# A nanobody against an S24/S26-type peptidase domain: stepwise mutation of the binding interface

The target is the Peptidase S24/S26A/S26B/S26C domain-containing protein from Gammaproteobacteria bacterium.

Target sequence: MSDTDIKAQIEAELAQGSCAASELIALQVIGDSMEPEFKHGAIVVIDQDAVIRDRVYVLVMIEGGLALRQLLIEDERYIIQPLNDAYMHERQEVPQSALKGVIVQQTPPKGRRKDRIIYTYES

Starting nanobody, numbered sequentially along the chain: QVQLVESGGGLVQPGGRLRLSCAASGFTFPIEEMQWYRQSPGTERELVAAIEIESGATDYGDSVKGRFTISRDNAKTTVYLEMNSLKPEDTATYYCSADVGYIQYWGRGTQVTVSS

Modelled complex:
């Protein structure tokens, strides 16, 4: 049930038809690599067509599968990093094609709709 | 294509009234809740009003309670915000939003300006 929780939720959201019309998908956060910002069990919403900019939170394909990371853009290079200091050794460069979308919303674990955080990334 | 289209914004004098509309289209699954948010430059978006589409249950931000009313049409595809006793501090871009499952969809917003 563990790894399948994310897959089942992704498949359910895609089955709702949202992928064809909305370009948004919902995922459950597994693990603590993005704490304190994203806790295990949070629900994130990914905009697959969002503009890629410095310091946004991204869904990214790495060795081992899909992960959530912060993106840093340095001299036209794409660097991804966990937010949890315990995982800073996982900081790495990736090709742009590894970036699968930008996190635009989260609902914290056991959170209600009113507890959502909306990421506009406006400075 | 999923769309939320706001309308009814404009310029109005203090004490005036406006009615905003938000039409939802392109949703393949039932919308569970719709909301109005507002945002002034340099501030965070704040909840103005919400309505649960099936039950009709409503909720309001403290600063608008008693002055604003959210409602929905019989087809449950359009929500309205009746804005009475408008004040300069109500000046903002007003956004419509809609929940389907875990995803909140957003409209592009309509400007409301309350100024003498």
């Amino acid at each position: 049930m563990s790894d399948t929780d994310i897959k089942a939720q992704i498949e359910a959201e895609l089955a709702q038809g949202s992928c064809a019309a909305s370009e948004l998908i919902a995922l459950q956060v597994i693990g603590d690599s993005m704490e304190p910002e994203f806790k295990h069990g949070a629900i994130v919403v990914i905009d697959q067509d969002a503009v890629i900019r410095d310091r946004v939170y991204v869904l990214v394909m790495i060795e081992g599968g899909l992960a959530l990371r912060q993106l840093l853009i340095e001299d036209e290079r794409y660097i991804i990093q966990p937010l949890n200091d315990a995982y800073m050794h996982e900081r790495q460069e990736v090709p742009q094609s590894a970036l699968k979308g930008v996190i635009v919303q989260q609902t914290p674990p056991k959170g209600r709709r009113k507890d959502r955080i909306i990421y506009t990334y406006e400075s | 294509q999923v769309q939320l289209v706001e309308s009814g914004g404009g310029l109005v004098q203090p004490g005036g009234r406006l009615r905003l509309s938000c039409a939802a289209s392109g949703f393949t699954f039932p919308i569970e809740e719709m909301q109005w948010y507002r945002q002034s430059p340099g501030t965070e978006r704040e909840l103005v009003a919400a309505i649960e589409i099936e039950s009709g249950a409503t909720d309001y931000g403290d600063s608008v309670k008693g002055r604003f009313t959210i409602s929905r049409d019989n087809a449950k595809t359009t929500v309205y915000l009746e804005m009475n006793s408008l004040k300069p501090e109500d000046t903002a871009t007003y956004y419509c939003s809609a929940d389907v499952g875990y995803i909140q969809y957003w409209g592009r917003g309509t400007q409301v300006t309350v100024s003498s």

The structures and the binding effects reported here, though plausible, are computed predictions only, and none of them is measured.

## CDR3 beside L24, I25 and V45

The first step makes the mutation Y105→K in the nanobody's CDR3. In the starting design, which serves as the first parent sequence, Y105 packs against L24, a hydrophobic residue on a target strand. The mutation replaces an aromatic ring with a flexible, positively charged chain. In terms of binding the target, Y105→K presumably makes the binder plainly inferior to the parent sequence, which is retained. The model finds no reliable placement for K105, so the contacts give no firm reason for the drop.

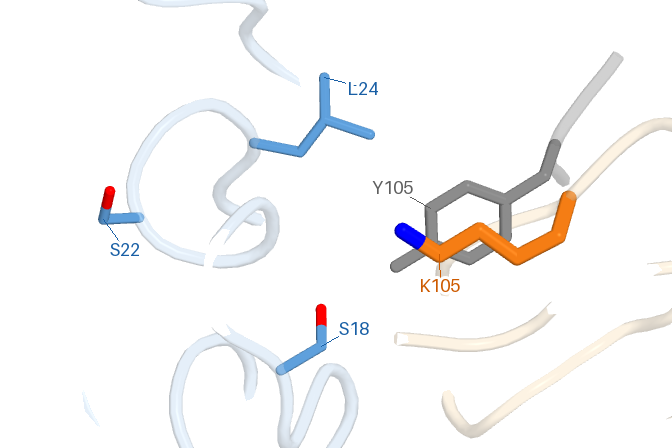
Y105→K beside target residues S18, S22 and L24, with the old side chain in gray, the new one in orange and the target's residues in blue. Each close-up shows one of several predicted models, with close polar atoms joined by dashes; the text follows the consensus of the predictions, so the two can differ.

The next step combines D59→L + I103→K + Y105→W. The binder's D59, in CDR2, has no steady contact with the target. I103 sits in CDR3 against the target's L24, I25 and V45, while Y105 packs on L24. The variant's predicted binding to the target underperforms the parent sequence by a wide margin, and the parent is kept. None of the three new residues has a dependable modelled position. A charged lysine facing the hydrophobic L24, I25 and V45 is a plausible contributor, but the three mutations are not separated.

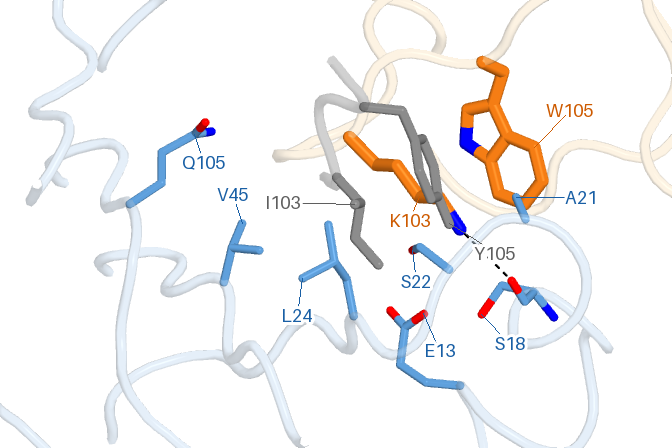
I103→K and Y105→W near target residues L24, V45 and Q105.

## CDR1 and CDR3 around R113, I43 and R116

This step combines E33→W + Y102→W + Q104→M. In CDR1, the binder's E33 only grazes the target's R113. In CDR3, Y102 packs on the target's I43. Q104 forms a hydrogen bond to R116 and packs on it, and its backbone hydrogen-bonds to Q105. Predicted affinity of the binder for the target, with the parent sequence as reference, increases plainly, and the triple mutant becomes the new parent sequence.

W33 now packs on R113. W102 covers I43 and T107 and adds a backbone hydrogen bond to Q105. M104 keeps its own backbone bond to Q105 and its packing on R116, but not the side-chain hydrogen bond. There are losses too: the binder's E32 no longer contacts R113, and D99 keeps its salt bridges to R113 and R116 but not its packing on R113. The larger aromatic surface probably helps, though the gain belongs to the three mutations together.

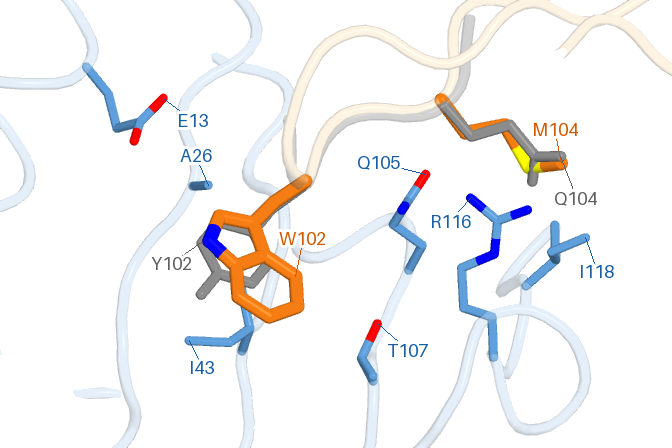
Y102→W and Q104→M near target residues I43, Q105, T107 and R116.

The following step tests D59→W + D99→E + W102→L. D59 still lacks a steady target contact. D99 makes salt bridges to the target's R113 and R116, and W102 packs on I43 and T107 while its backbone bonds to Q105. Where these three mutations are made, the binder's predicted affinity slips far below that of the parent sequence, which stays in place. No new contacts can be read with confidence. Leucine offers less surface than tryptophan at position 102, which may contribute, but the combination hides each mutation's share.

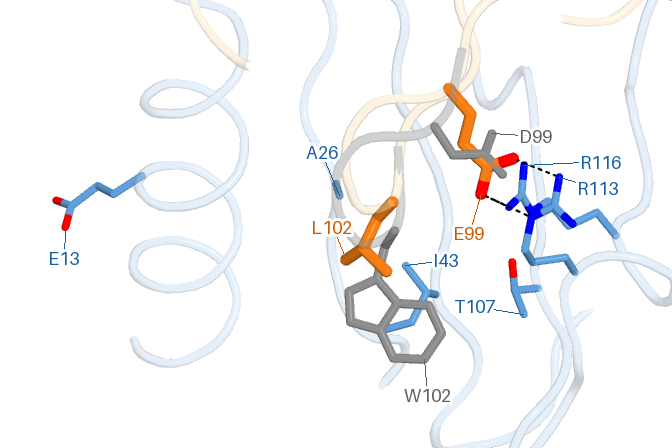
W102→L and D99→E near target residues I43, T107, R113 and R116.

Next comes G26→P + V100→L + W102→T. The binder's G26, in CDR1, and V100, in CDR3, have no steady contact with the target, whereas W102 has the contacts with I43, T107 and Q105 already described. The variant is predicted to show much weaker binding than the parent sequence, which is carried forward unchanged. The replacements have no trustworthy placement. Threonine is far smaller than tryptophan and has no aromatic ring, so lost packing is a reasonable suspicion, though the other two mutations could also matter.

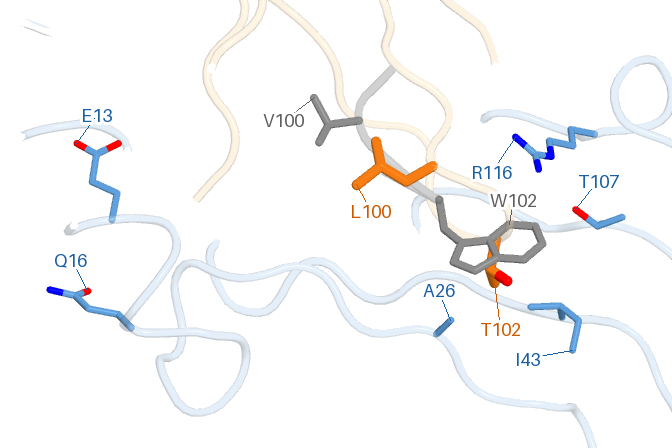
W102→T and V100→L near target residues A26, I43 and T107.

## The CDR3 stretch from D99 to R105

Position 105 is now revisited with Y105→R alone. The tyrosine again packs on the target's L24. The Y105→R binding outlook is likely positive, with a plain gain predicted over the parent sequence, and arginine enters the new parent. R105 also packs on L24, and the modelled pose shifts. The listed contact is the same before and after, so it does not explain the gain. Nor does positive charge alone, since lysine is predicted to be unfavorable here, albeit in the earlier background.

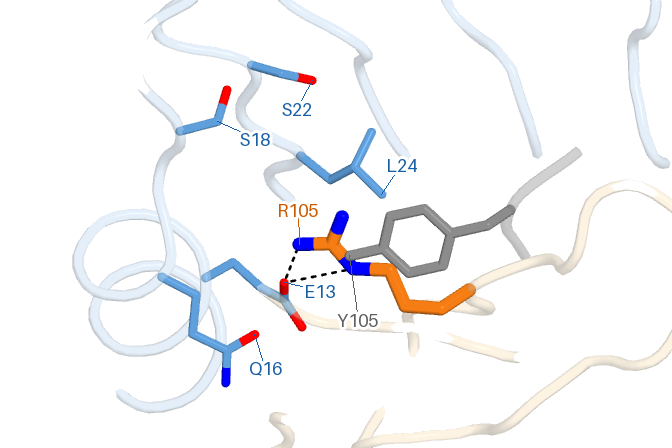
Y105→R near target residues S18, S22 and L24.

The next step combines I103→E + M104→R + R105→S. Before the change, the binder's I103 packs on L24, I25, A26 and V45 of the target. M104 packs on Q105 and R116 and has a backbone hydrogen bond to Q105, and R105 packs on L24. In terms of binding the target, the combination presumably makes the binder far inferior to the parent sequence, which is kept. The new residues are not placed reliably. Glutamate among hydrophobic target residues and arginine near the target's R116 both look unfavorable, but neither effect is isolated.

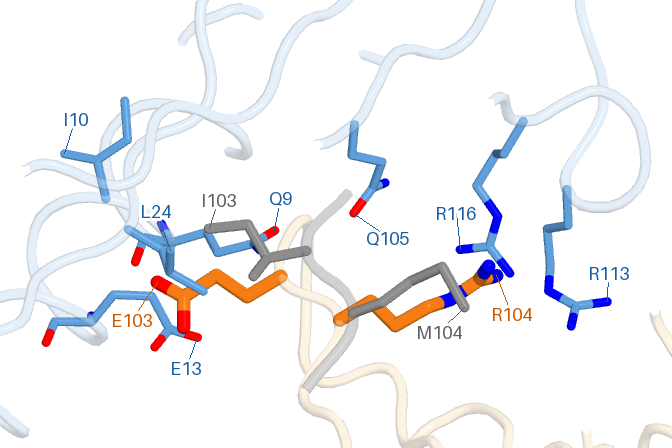
I103→E and M104→R near target residues L24, Q105 and R116, with the variant laid onto the earlier design's pose.

D99→L is then made on its own. The binder's D99 forms salt bridges to two basic target residues, R113 and R116. The D99→L variant's predicted binding to the target falls far short of the parent sequence, and aspartate stays. L99 has no settled position in the model. Leucine carries no charge and cannot form either salt bridge, which is the likely reason for the large loss.

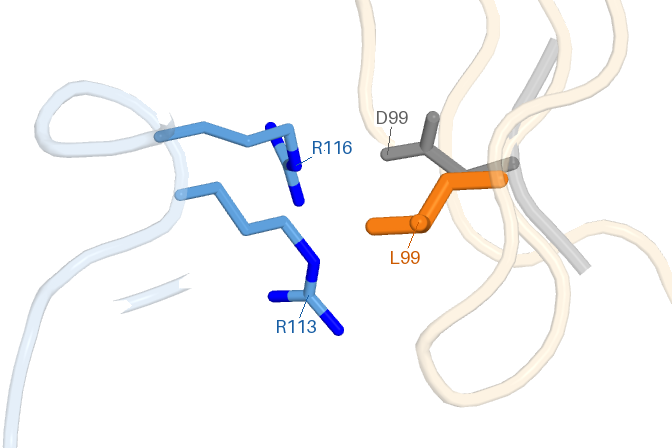
D99→L near target residues R113 and R116.

Another single mutation, M104→K, follows. M104 packs on the target's Q105 and R116, and its backbone holds Q105 through a hydrogen bond. Predicted affinity of the binder for the target following M104→K, with the parent sequence as reference, decreases sharply, so methionine is retained. No dependable contacts are available for K104. Placing a positive charge near the target's positively charged R116 probably causes repulsion.

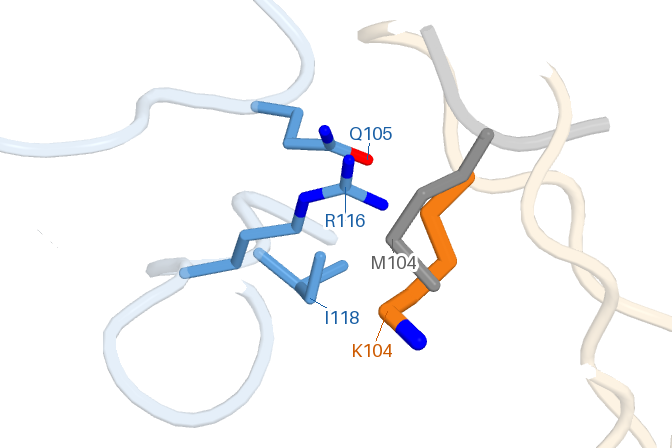
M104→K near target residues Q105, R116 and I118.

The step after that is G101→S, a small change in the middle of CDR3. The binder's G101 makes no steady contact with the target. Where G101→S is made, the binder's predicted affinity slips plainly below that of the parent sequence, and glycine remains. S101 has no steady target contact either, so the contacts do not explain the loss. Glycine gives a backbone unusual freedom, and a change in loop shape is one possibility.

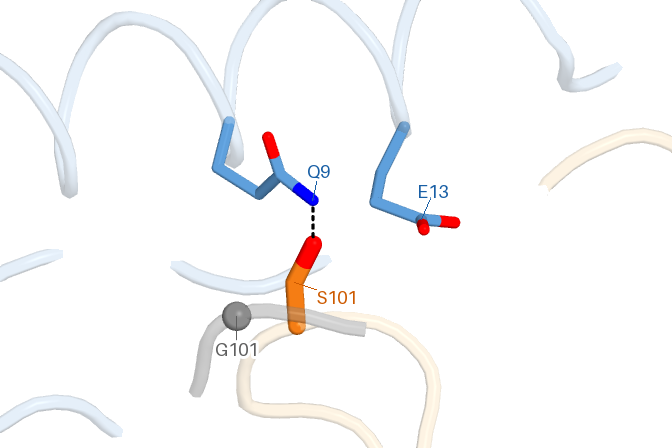
G101→S near target residues Q9 and E13.

## CDR1 near Q16, and the neighboring CDR3 contacts

This step joins F27→I + T28→R in CDR1 with W102→Y in CDR3. The binder's F27 lightly touches the target's Q16, and T28 hydrogen-bonds to it. W102 packs on I43 and T107, with its backbone bonded to Q105. The variant is predicted to bind on par with the parent sequence, which therefore stays as it is. I27 has no steady contact and R28 only brushes Q16. Y102 keeps I43 and the backbone bond but loses T107. Tyrosine preserves an aromatic ring at position 102, which may help to explain the level result.

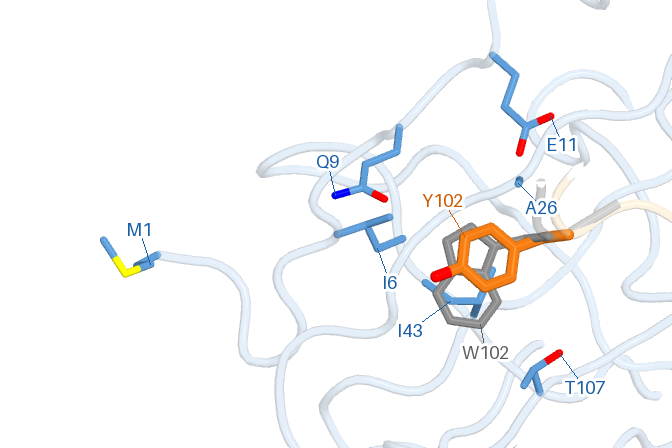
W102→Y near target residues A26, I43 and T107.

Q35→R is tested next, alone. The binder's Q35, in CDR1, makes marginal contact with the target's R113 and R116. The Q35→R binding outlook is likely negative, with a large loss predicted against the parent sequence, and glutamine is kept. R35 is not confidently placed. A third arginine close to two others would be expected to meet charge repulsion.

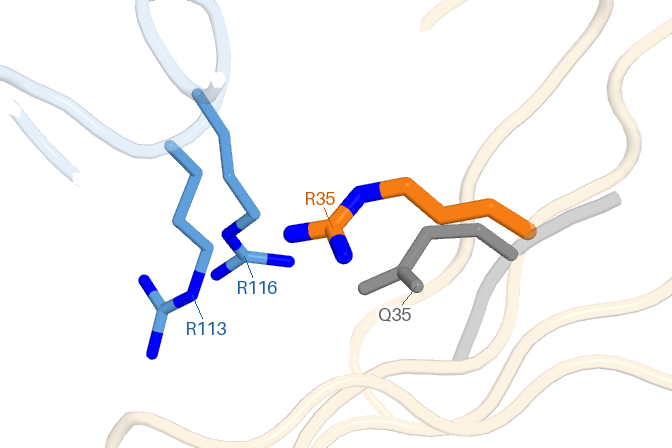
Q35→R near target residues R113 and R116.

The next combination is W33→Y + W102→P + R105→Y. The binder's W33 packs on R113, W102 contacts I43, T107 and Q105, and R105 packs on L24. In terms of binding the target, the three mutations together presumably make the binder plainly inferior to the parent sequence, which does not change. The pose shifts. Y33 still packs on R113, and Y105 covers S22 and L24, but P102 reaches only A26. Proline's small, non-aromatic side chain is a likely weakness, though the step does not isolate it.

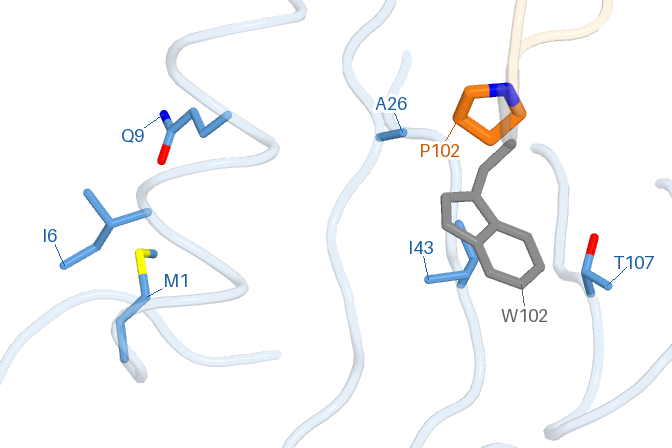
W102→P near target residues A26, I43 and T107.

F27→S returns to CDR1 as a single mutation. F27 has only a slight contact with the target's Q16. The F27→S variant's predicted binding to the target parallels that of the parent sequence, and phenylalanine is retained. S27 makes no steady contact. The original side chain contributes little at this surface, so there is probably little to lose.

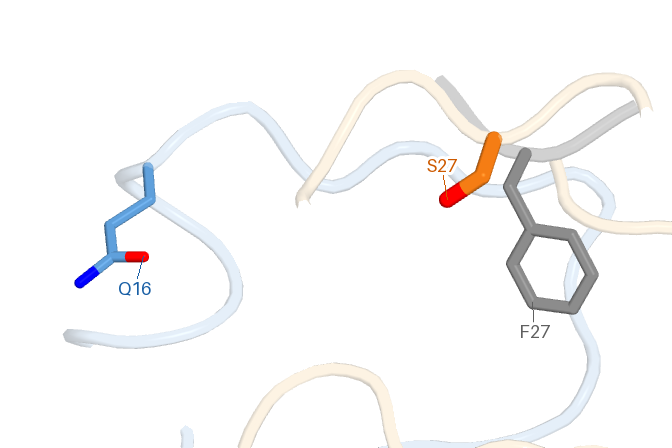
F27→S near target residue Q16.

A further step combines T28→A + F29→V + M104→L. The binder's T28 hydrogen-bonds to the target's Q16, F29 has no steady contact, and M104 packs on Q105 and R116 with a backbone bond to Q105. Predicted affinity of the binder for the target, with the parent sequence as reference, decreases greatly, and the parent remains. A28 now packs on G17 and V29 grazes Q16. L104 still packs on Q105 and R116, but its backbone bond is gone, the pose shifts and R105 leaves L24. The lost hydrogen bonds may contribute, without showing which mutation is responsible.

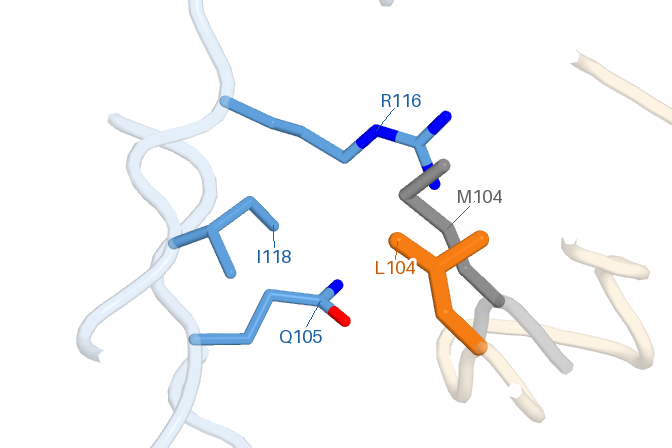
M104→L near target residues Q105, R116 and I118.

I103→L comes next, exchanging one hydrophobic side chain for another of equal size but different branching. I103 packs on the target's L24, I25, A26 and V45. Where I103→L is made, the binder's predicted affinity slips far below that of the parent sequence, so isoleucine stays. L103 keeps only L24 and V45. The pose shifts, M104 loses its backbone bond to Q105 and R105 loses L24, while the binder's R45 gains T120. The site is probably sensitive to side-chain shape as well as to hydrophobicity.

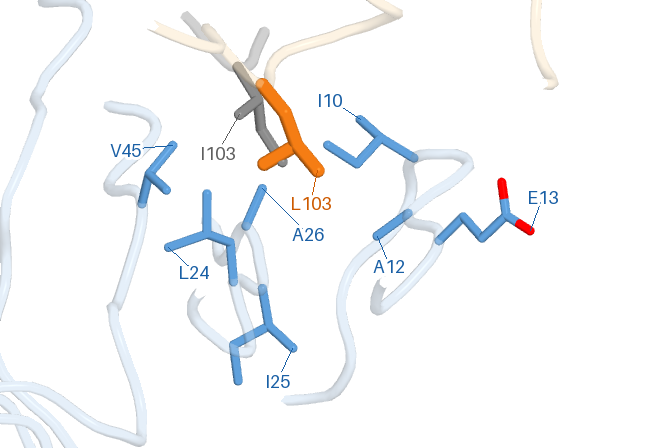
I103→L near target residues L24, I25, A26 and V45.

## CDR2 beside R113 and K114

Attention moves to CDR2 with A50→M. The binder's A50 is small and barely reaches the target's R113. The A50→M variant is predicted to show plainly stronger binding than the parent sequence, and it becomes the new parent. M50 packs on R113 and K114. The binder's R45 gains packing on I118, while R105 loses its contact with L24. Methionine's longer side chain probably helps by covering more of the target.

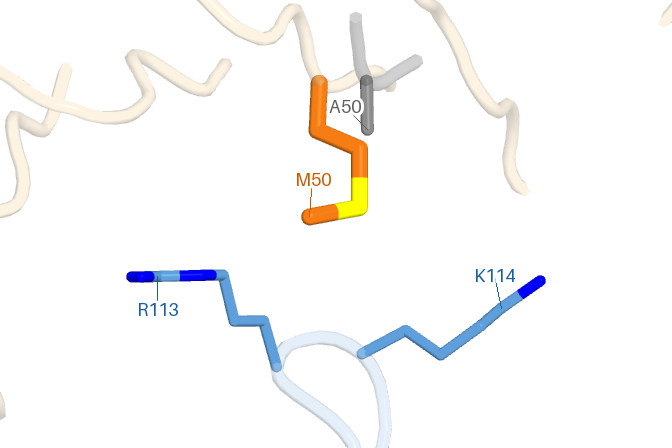
A50→M near target residues R113 and K114.

The next step combines G26→L + M50→A + D99→F. The binder's G26 has no steady target contact, M50 packs on R113 and K114, and D99 packs on R113 and forms salt bridges to R113 and R116. The binding outlook for this combination is likely negative, with a very large loss predicted, and the parent sequence is unchanged. The replacements have no reliable placement. Phenylalanine cannot replace aspartate's negative charge, a likely contributor, though the step does not separate it from the other two mutations.

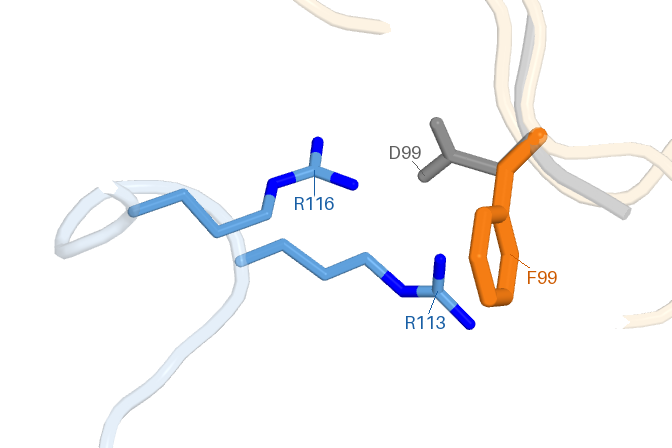
D99→F near target residues R113 and R116, with the variant laid onto the earlier design's pose.

## The resulting interface and what the target favors

The best design overall is the parent sequence left after these steps. It carries E33→W, A50→M, Y102→W, Q104→M and Y105→R, and its predicted binding is far better than that of the starting nanobody.

Best design: QVQLVESGGGLVQPGGRLRLSCAASGFTFPIEWMQWYRQSPGTERELVAMIEIESGATDYGDSVKGRFTISRDNAKTTVYLEMNSLKPEDTATYYCSADVGWIMRWGRGTQVTVSS

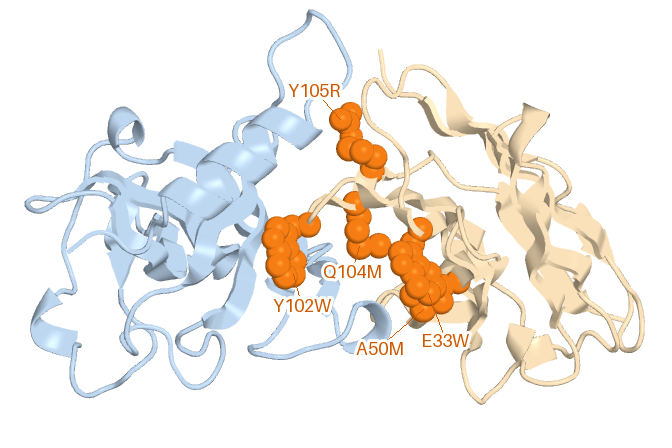
The whole complex, with the target in pale blue, the binder in pale orange and the side chains that differ from the start as orange spheres.

The predictions favor a binder that meets two kinds of surface. The first is basic: the target's R113, K114 and R116. Here D99 should stay acidic, since leucine alone brings a large predicted loss, and both glutamate and phenylalanine appear only in combinations that are predicted to do far worse. Aspartate itself is therefore the safest choice. E32 also forms a salt bridge with R113 in the best model, and D59 forms one with K114, although D59 is never tested alone. W33 and M50 add packing. The predicted benefit of M50 is isolated, whereas that of W33 is shared with two other mutations. New positive charge is best avoided at positions 35 and 104, where single mutations to arginine and lysine, respectively, are predicted to be very costly.

The second surface is largely hydrophobic: L24, I25, A26, I43 and V45. Position 103 favors isoleucine. Even leucine is predicted to be much worse, and lysine and glutamate occur only in combinations with large predicted losses. Position 102 appears to favor an aromatic side chain: tryptophan arrives in a joint gain and tyrosine in a combination that holds level, while leucine, threonine and proline appear only in combinations predicted to be inferior. At position 104, methionine packs on Q105, R116 and I118, and its backbone bond to Q105 is worth preserving.

Some preferences lack a clear explanation. Arginine is predicted to help at position 105 although lysine is not in the earlier background, and G101 is best left as glycine despite having no steady contact. By contrast, F27 tolerates serine in the predictions, so the edge near Q16 seems a less productive place to seek affinity than the CDR3 core and the basic patch.